A nanobody against a plant metallo-beta-lactamase domain protein

A phenylalanine on one of the target's strands lay near the middle of this binding site, surrounded by other hydrophobic side chains, with charged residues toward the rim. The target was a metallo-beta-lactamase domain-containing protein from flowering plants, and the binder was a nanobody. Every structure and every effect on binding was computed by a model, and none was measured.

The target sequence: MLYKVIPLPVWHGSGYRSLGFRFGNTCYISDVSDIPEETYPILQDCELLIMDALRPDRSSATHFGLPRALEEVRKIKPKRTLFTGMMHLMDHEVVTERLLKLRETEGIDVQLSYDGLRVPVSL

The starting nanobody: QVQLQESGGGLVQAGGSLRLSCAASGQTSSIRIMGWFRQAPGKEREFVALIILRVGISYYADSVQGRFTISRDNAETTVYLQMNSLKPEDTAVYYCAAASISEDAELEEFAYWGQGTQVTVSS

Predicted complex (target, then binder):
């Protein structure tokens, strides 16, 4: 459904909401500290998940870090995942290597985003 | 309300290039996605390209992949379509479109459309 955009409510810190969105089989979630249970049905059959992962070791009060972002990937089971928002360049390189190994060992297709990334997914 | 204004259309020979612009004005803070659609005479409107404004990730129709590039300005209120290697089949009226997301809407579509700009590619 190329013309339809579905809101994805998420939490952004205690008591605050943020909205991701789904268009076709792509789901985009940013500014996220927790995903409400009622949002997961909207995430089903996701081909591409674009989601914040701000740092390699832990989440903050308002944003997912890599461990929590990976937990969500395992739960949602998208065909591909792009992590956005990684704060430091050195972390970017280390995390990229870890994600390549994860693809090899668990079959989970995850990658960090970068400027100029074109998505090959049909809408 | 949001207003979209396209510019940059014109007549160009096959193999040439054009750059379209679309400026959004009005209540733009809830706009998350902008894109381009086109309509040739006697045909239905078709998707060309879109961009997720916050992260710069872009999507393209197969027919323009590798030839067209969508981008946005730093303020995330103007998007551009760089069209290279133009073919007579690219002749159409090109429309800018935008989608906004709010918690009050369970399902949203591209709600805002420009008036269109003509692109004519001669052989």
């Amino acid at each position: 459904m190329l013309y339809k955009v579905i809101p994805l409510p998420v939490w952004h810190g205690s008591g605050y909401r943020s909205l991701g969105f789904r268009f076709g089989n792509t789901c985009y979630i940013s500014d996220v500290s927790d995903i409400p249970e009622e949002t997961y049905p909207i995430l089903q059959d996701c081909e591409l998940l674009i989601m914040d992962a701000l740092r390699p070791d832990r989440s903050s009060a308002t944003h997912f870090g890599l461990p929590r972002a990976l937990e969500e990937v395992r739960k949602i089971k998208p065909k591909r995942t792009l992590f956005t928002g990684m704060m430091h360049l050195m972390d970017h390189e280390v995390v990229t290597e870890r994600l390549l190994k994860l693809r090899e060992t668990e079959g989970i297709d995850v990658q960090l985003s970068y400027d100029g990334l074109r998505v090959p997914v049909s809408l | 309300q949001v207003q979209l204004q396209e510019s940059g259309g014109g007549l160009v020979q096959a193999g040439g290039s054009l750059r379209l612009s679309c400026a959004a004005s009005g209540q733009t803070s809830s706009i998350r996605i902008m894109g381009w659609f086109r309509q040739a005479p006697g045909k239905e409107r078709e998707f060309v390209a879109l961009i997720i404004l916050r992260v710069g990730i872009s999507y393209y129709a197969d027919s323009v992949q590798g030839r067209f590039t969508i981008s946005r300005d730093n303020a995330e209120t103007t998007v551009y379509l760089q069209m290279n290697s133009l073919k007579p089949e690219d002749t159409a009226v090109y429309y800018c479109a935008a989608a906004s997301i709010s918690e009050d809407a369970e399902l949203e579509e591209f709600a805002y459309w420009g008036q269109g700009t003509q692109v004519t590619v001669s052989s």

Residues are numbered sequentially along each chain, without an antibody numbering scheme. Each variant made two swaps in the nanobody and was compared with the parent sequence, the best design up to that point.

1. Glutamine in place of Arg54 and arginine in place of Tyr59, both in CDR2, left the design about as likely to bind, by the model. Position 54 traded a salt bridge with target Asp31 for a hydrogen bond to target Tyr28. Arg59 kept the tyrosine's hydrogen bond to target Thr26 and reached Val121, but gave up Phe23, Val119 and Leu123. The gains and losses may have balanced.

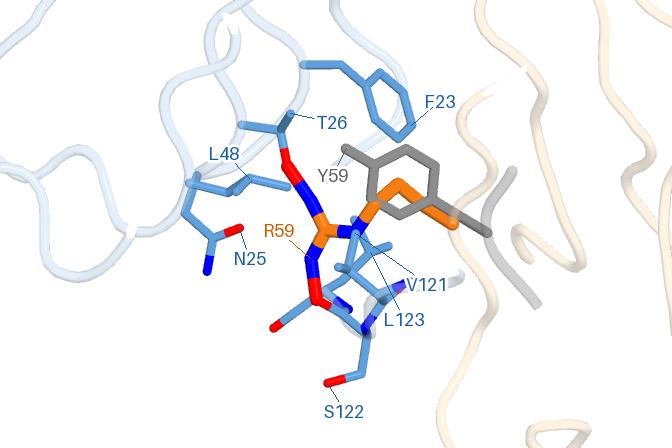
Arginine in place of Tyr59 near target Phe23, Thr26 and Val121, with the old side chain gray, the new one orange and target residues blue. Here and below, any dashes link polar atoms that lie close in one sampled model; the description keeps to bonds found in a majority of the models.

2. With glutamine in place of Leu50 and threonine in place of Ser58, also in CDR2, the model judged binding far less likely and could not place the nanobody reliably. Leu50 had rested against target Phe23 and Leu123, an oily setting for a polar amide. Ser58 had paired backbones with target Val119, which a branched side chain might disturb. Either swap could have been responsible.

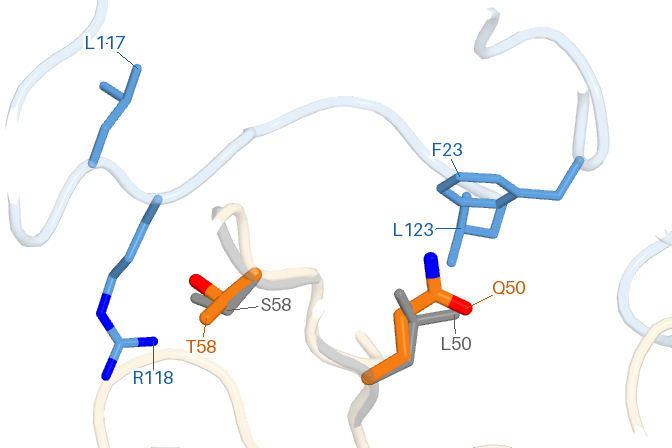
Glutamine in place of Leu50 and threonine in place of Ser58, laid onto the parent's pose near target Phe23, Leu117, Arg118 and Leu123.

3. Proline in place of Leu50 and methionine in place of Tyr59 made a variant more likely to bind, by the model. Pro50 kept contact with target Phe23 while losing Leu123. Met59 gave up the hydrogen bond to target Thr26 and lay against Phe23, Val119 and Val121, perhaps because a flexible nonpolar chain fitted that patch well. Nearby, binder Tyr60 gained a hydrogen bond to target Arg118. This variant became the parent sequence.

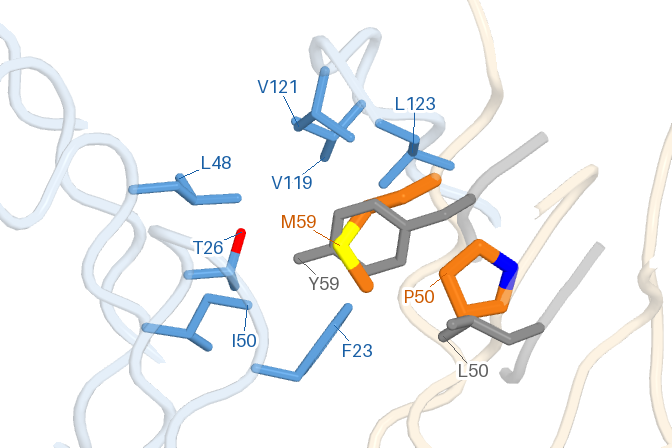
Methionine in place of Tyr59 and proline in place of Leu50, with target Phe23, Thr26, Val119 and Val121.

4. Next came glutamate in place of Ile57 in CDR2 and tyrosine in place of Phe110 in CDR3, and predicted binding became far less likely. No dependable complex emerged. Ile57 had nestled against target Ile50 and Leu82, where burying a charge should be costly. Phe110 had touched target Tyr3 and Val5, so the added hydroxyl could also have interfered.

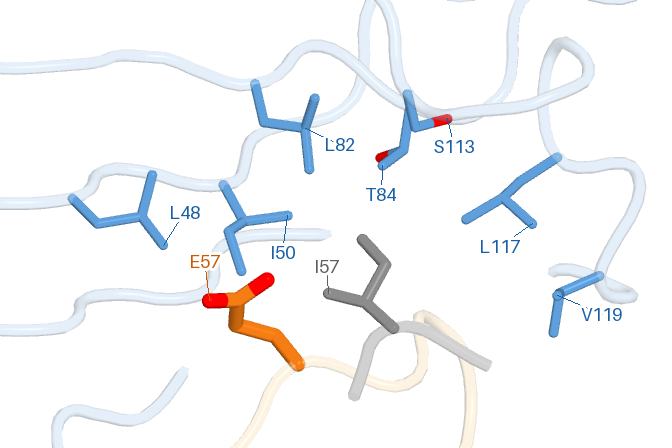
Glutamate in place of Ile57, with target Ile50, Leu82 and Val119.

5. A variant with tryptophan in place of Ile57 and serine in place of CDR3's Ala105 was also far less likely to bind, by the model, with its position on the target uncertain. Ala105 had only grazed target Pro7. That made the tryptophan the stronger suspect: although hydrophobic, it was probably too bulky for the space beside target Ile50 and Leu82.

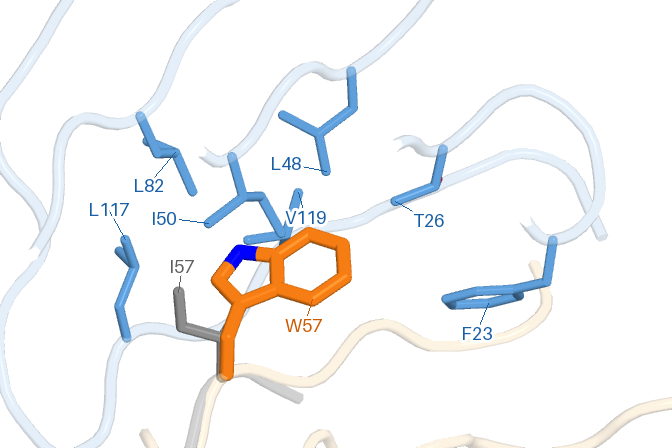
Tryptophan in place of Ile57, laid onto the parent's pose among target Leu48, Ile50 and Leu82.

6. Valine in place of Ile57, together with aspartate in place of Leu107 in CDR3, made no real difference to the predicted chance of binding. Valine preserved the contacts with target Ile50 and Leu82, consistent with a pocket suited to compact aliphatic groups. Asp107 lost target Ile6 but formed a salt bridge with Lys4, while some hydrogen bonds from binder Ser58 and Tyr60 disappeared. The parent sequence stayed.

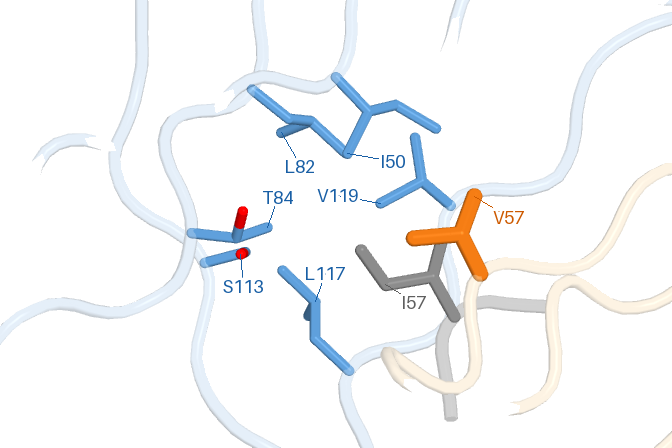
Valine in place of Ile57 beside target Ile50 and Leu82.

7. Lysine in place of Arg32 in CDR1 and serine in place of Glu109 in CDR3 left binding about equally likely in the model. Lys32 still leaned on target Phe21 but lacked the arginine's hydrogen bond to the Leu19 backbone. Ser109 hydrogen-bonded to the backbone of target Val5, which the glutamate had hardly reached. One polar contact may have compensated for the other.

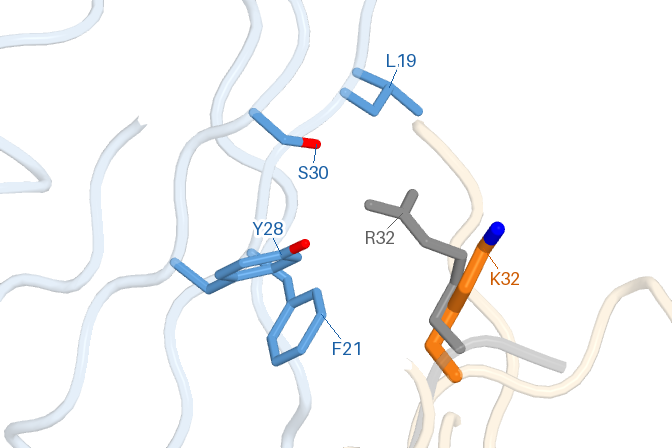
Lysine in place of Arg32, with target Leu19 and Phe21.

8. Given asparagine in place of Ile52 in CDR2 and tryptophan in place of Phe110, the model found the nanobody far less likely to bind and offered no trustworthy arrangement. Ile52 had packed against the target rings Phe21 and Tyr28, which a small polar residue would cover poorly. However, both variants that enlarged Phe110 had now fared badly, so crowding near target Tyr3 and Val5 was also plausible.

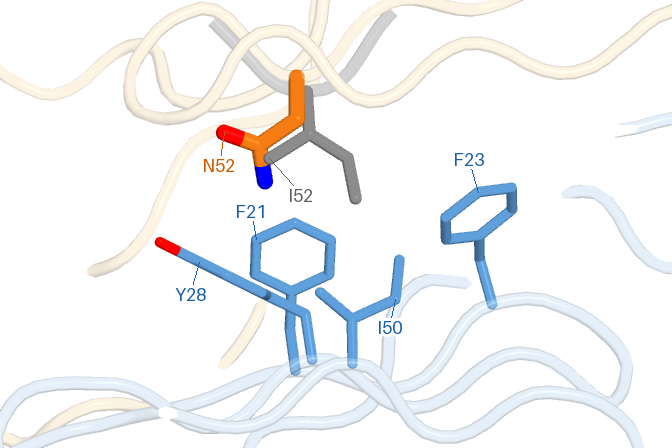
Asparagine in place of Ile52, laid onto the parent's pose near target Phe21, Phe23 and Tyr28.

9. Leucine in place of Pro50, restoring the original residue, and valine in place of Glu103 in CDR3 gave a design predicted to be neither more nor less likely to bind. Leucine touched target Phe23 as proline had. Val103 kept target Leu19 but lost the salt bridge to Arg17. Neither the proline nor that bridge appeared essential, although the two swaps could have offset each other.

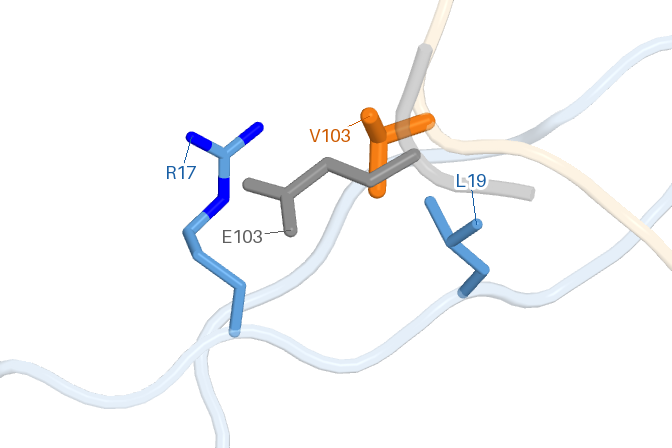
Valine in place of Glu103, with target Arg17 and Leu19.

10. With lysine in place of Arg54 and valine in place of Ala105, the modelled likelihood of binding held steady. Lysine retained the positive charge and the salt bridge to target Asp31. Valine, like alanine, only brushed target Pro7. Since neither swap altered its position's contacts much, an unchanged result made chemical sense.

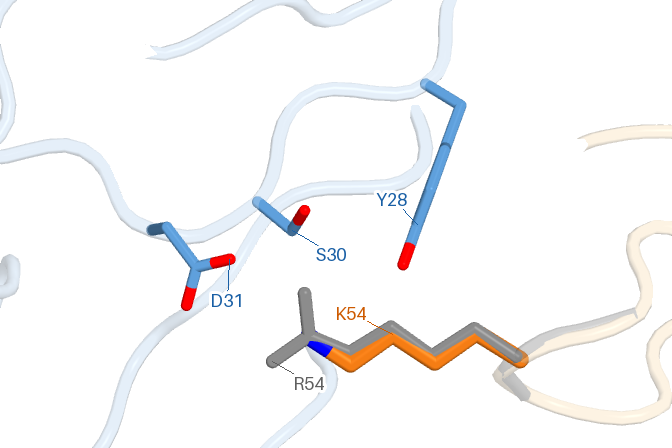
Lysine in place of Arg54 near target Tyr28, Ser30 and Asp31.

11. Tyrosine in place of Val55 in CDR2 and leucine in place of Glu108 in CDR3 made binding less likely, by the model. Tyr55 kept target Tyr28 and Thr84, reached Gly85 and hydrogen-bonded to Asp52. Leu108 packed against target Val5 and Phe21, but the backbone hydrogen bond with Val5 was gone, and binder Ile52 lost Phe21. The larger hydrophobic surfaces may have made their new contacts by displacing useful old ones.

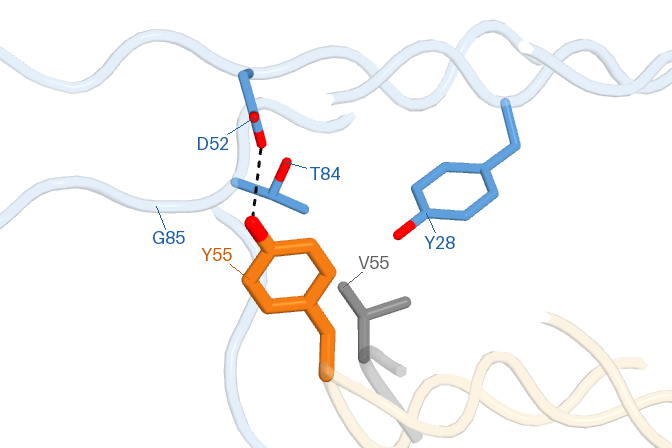
Tyrosine in place of Val55, with target Tyr28, Asp52, Thr84 and Gly85.

12. The model rated a variant with asparagine in place of Gly56 in CDR2 and serine in place of Ala99 in CDR3 as more likely to bind. The contacts did not readily explain this. Asn56, like glycine, only skimmed target Gly116 and Leu117, and Ser99 lost the alanine's contact with target Val5. Binder Phe47 gained target Phe23, while binder Leu107 lost Lys4 and Ile6. An effect on loop shape was possible. Both swaps were carried into the new parent sequence.

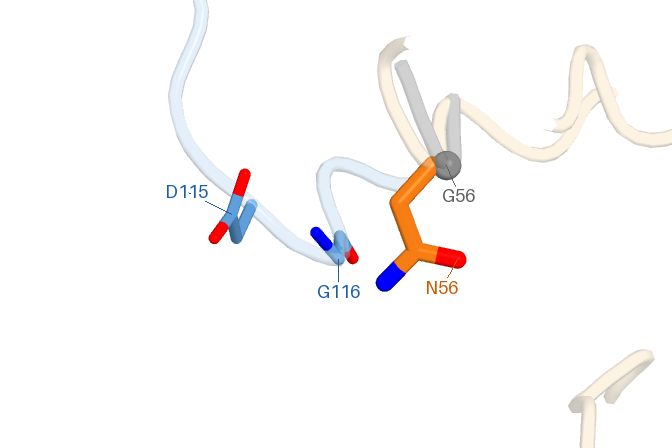
Asparagine in place of Gly56 beside target Asp115 and Gly116.

13. Tyrosine in place of Ile33 in CDR1, combined with lysine in place of Arg54, lowered the predicted likelihood of binding. Lys54 again kept the bridge to target Asp31, and its earlier tolerance pointed toward the tyrosine. Tyr33 reached target Val5 as well as Phe21, but binder Ile101 lost Val5 and binder Ile57 lost target Ile50. The larger ring may have pushed the surfaces out of register.

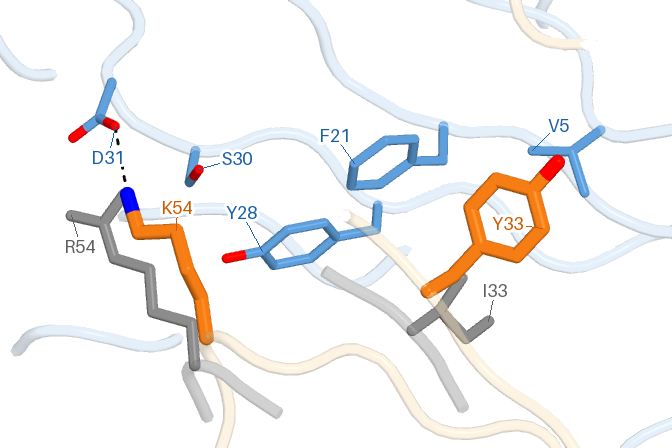
Lysine in place of Arg54 and tyrosine in place of Ile33, with target Val5, Phe21 and Asp31.

14. With serine in place of Arg32 and aspartate in place of Glu108, the nanobody was less likely to bind, by the model. Ser32 still touched target Phe21 but lost the hydrogen bond to Leu19, as Lys32 had without a net penalty. Asp108 made only faint contact with target Lys4 and Val5. Both replacements tried at position 108 had thus lost the backbone bond to Val5, a plausible shared cause, though neither was tested alone.

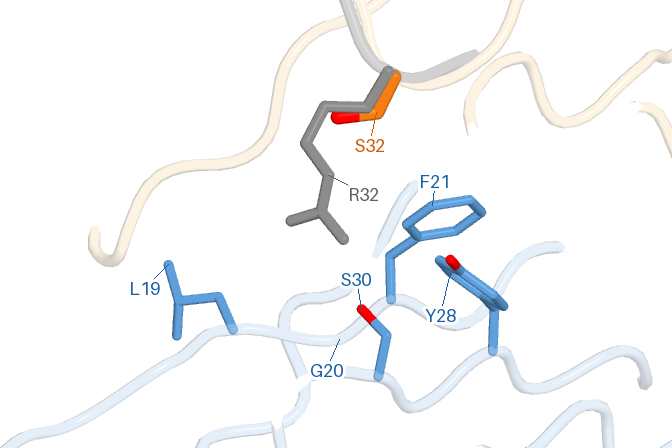
Serine in place of Arg32, with target Leu19, Gly20 and Phe21.

15. Asparagine in place of Val55 and isoleucine in place of Glu109 produced a variant predicted to be far less likely to bind. Asn55 abandoned target Tyr28 and Thr84 for a backbone hydrogen bond with Gly116, while position 109 remained peripheral. Binder Ile52, Ile101 and Glu103 lost target Phe21, Pro7 and Leu19, respectively. Removing the valine's nonpolar packing may have loosened the wider interface.

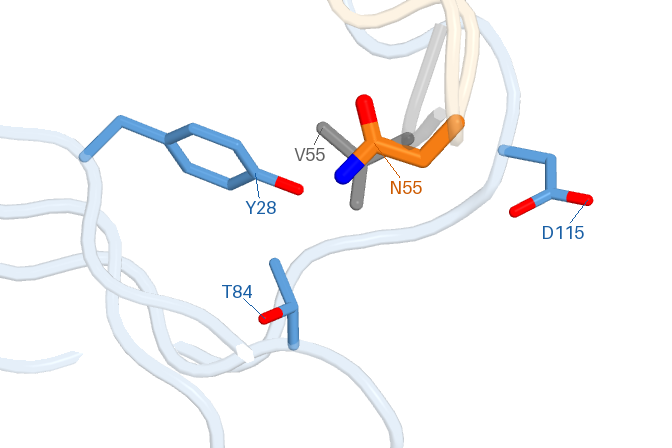
Asparagine in place of Val55, with target Tyr28, Thr84 and Asp115.

The best design overall was variant 12, which carried Pro50, Asn56, Met59 and Ser99. By the model it was far more likely to bind than the starting nanobody, although confidence in its interface was only moderate.

Its sequence: QVQLQESGGGLVQAGGSLRLSCAASGQTSSIRIMGWFRQAPGKEREFVAPIILRVNISMYADSVQGRFTISRDNAETTVYLQMNSLKPEDTAVYYCAASSISEDAELEEFAYWGQGTQVTVSS

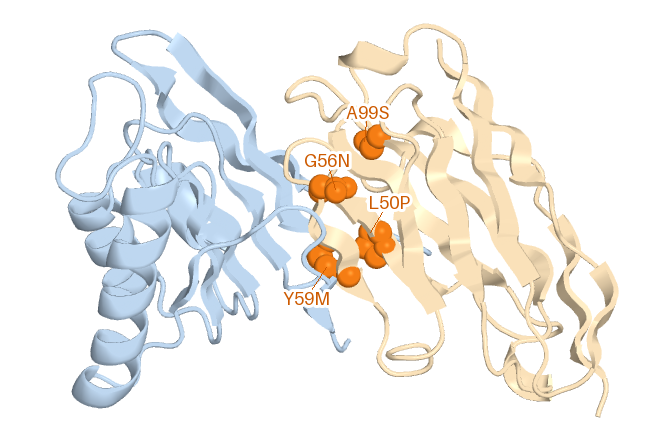
The final complex, with the target pale blue, the nanobody pale orange and the side chains that differ from the start as orange spheres.

For this target, the predictions favored closely fitting nonpolar side chains across the strands, although paired swaps left individual contributions uncertain. Binder Ile33, Ile52 and Ile101 covered target Phe21, and Val55 met Tyr28 and Thr84. Proline or leucine at binder position 50 suited target Phe23, isoleucine or valine at 57 suited target Ile50 and Leu82, and Met59 lay on target Val119 and Val121.

Backbone pairing framed that core, with binder Ser58 and Tyr60 along target Leu117 to Val121, and binder Glu108 against target Val5. The rim was more forgiving, accepting arginine or lysine at binder position 32 and varied side chains at 54, 103 and 107. The predictions argued against polar or charged replacements at binder positions 50, 52, 55 and 57, larger rings at 33, 55, 57 and 110, and swaps that disturbed the backbone pairing at 108.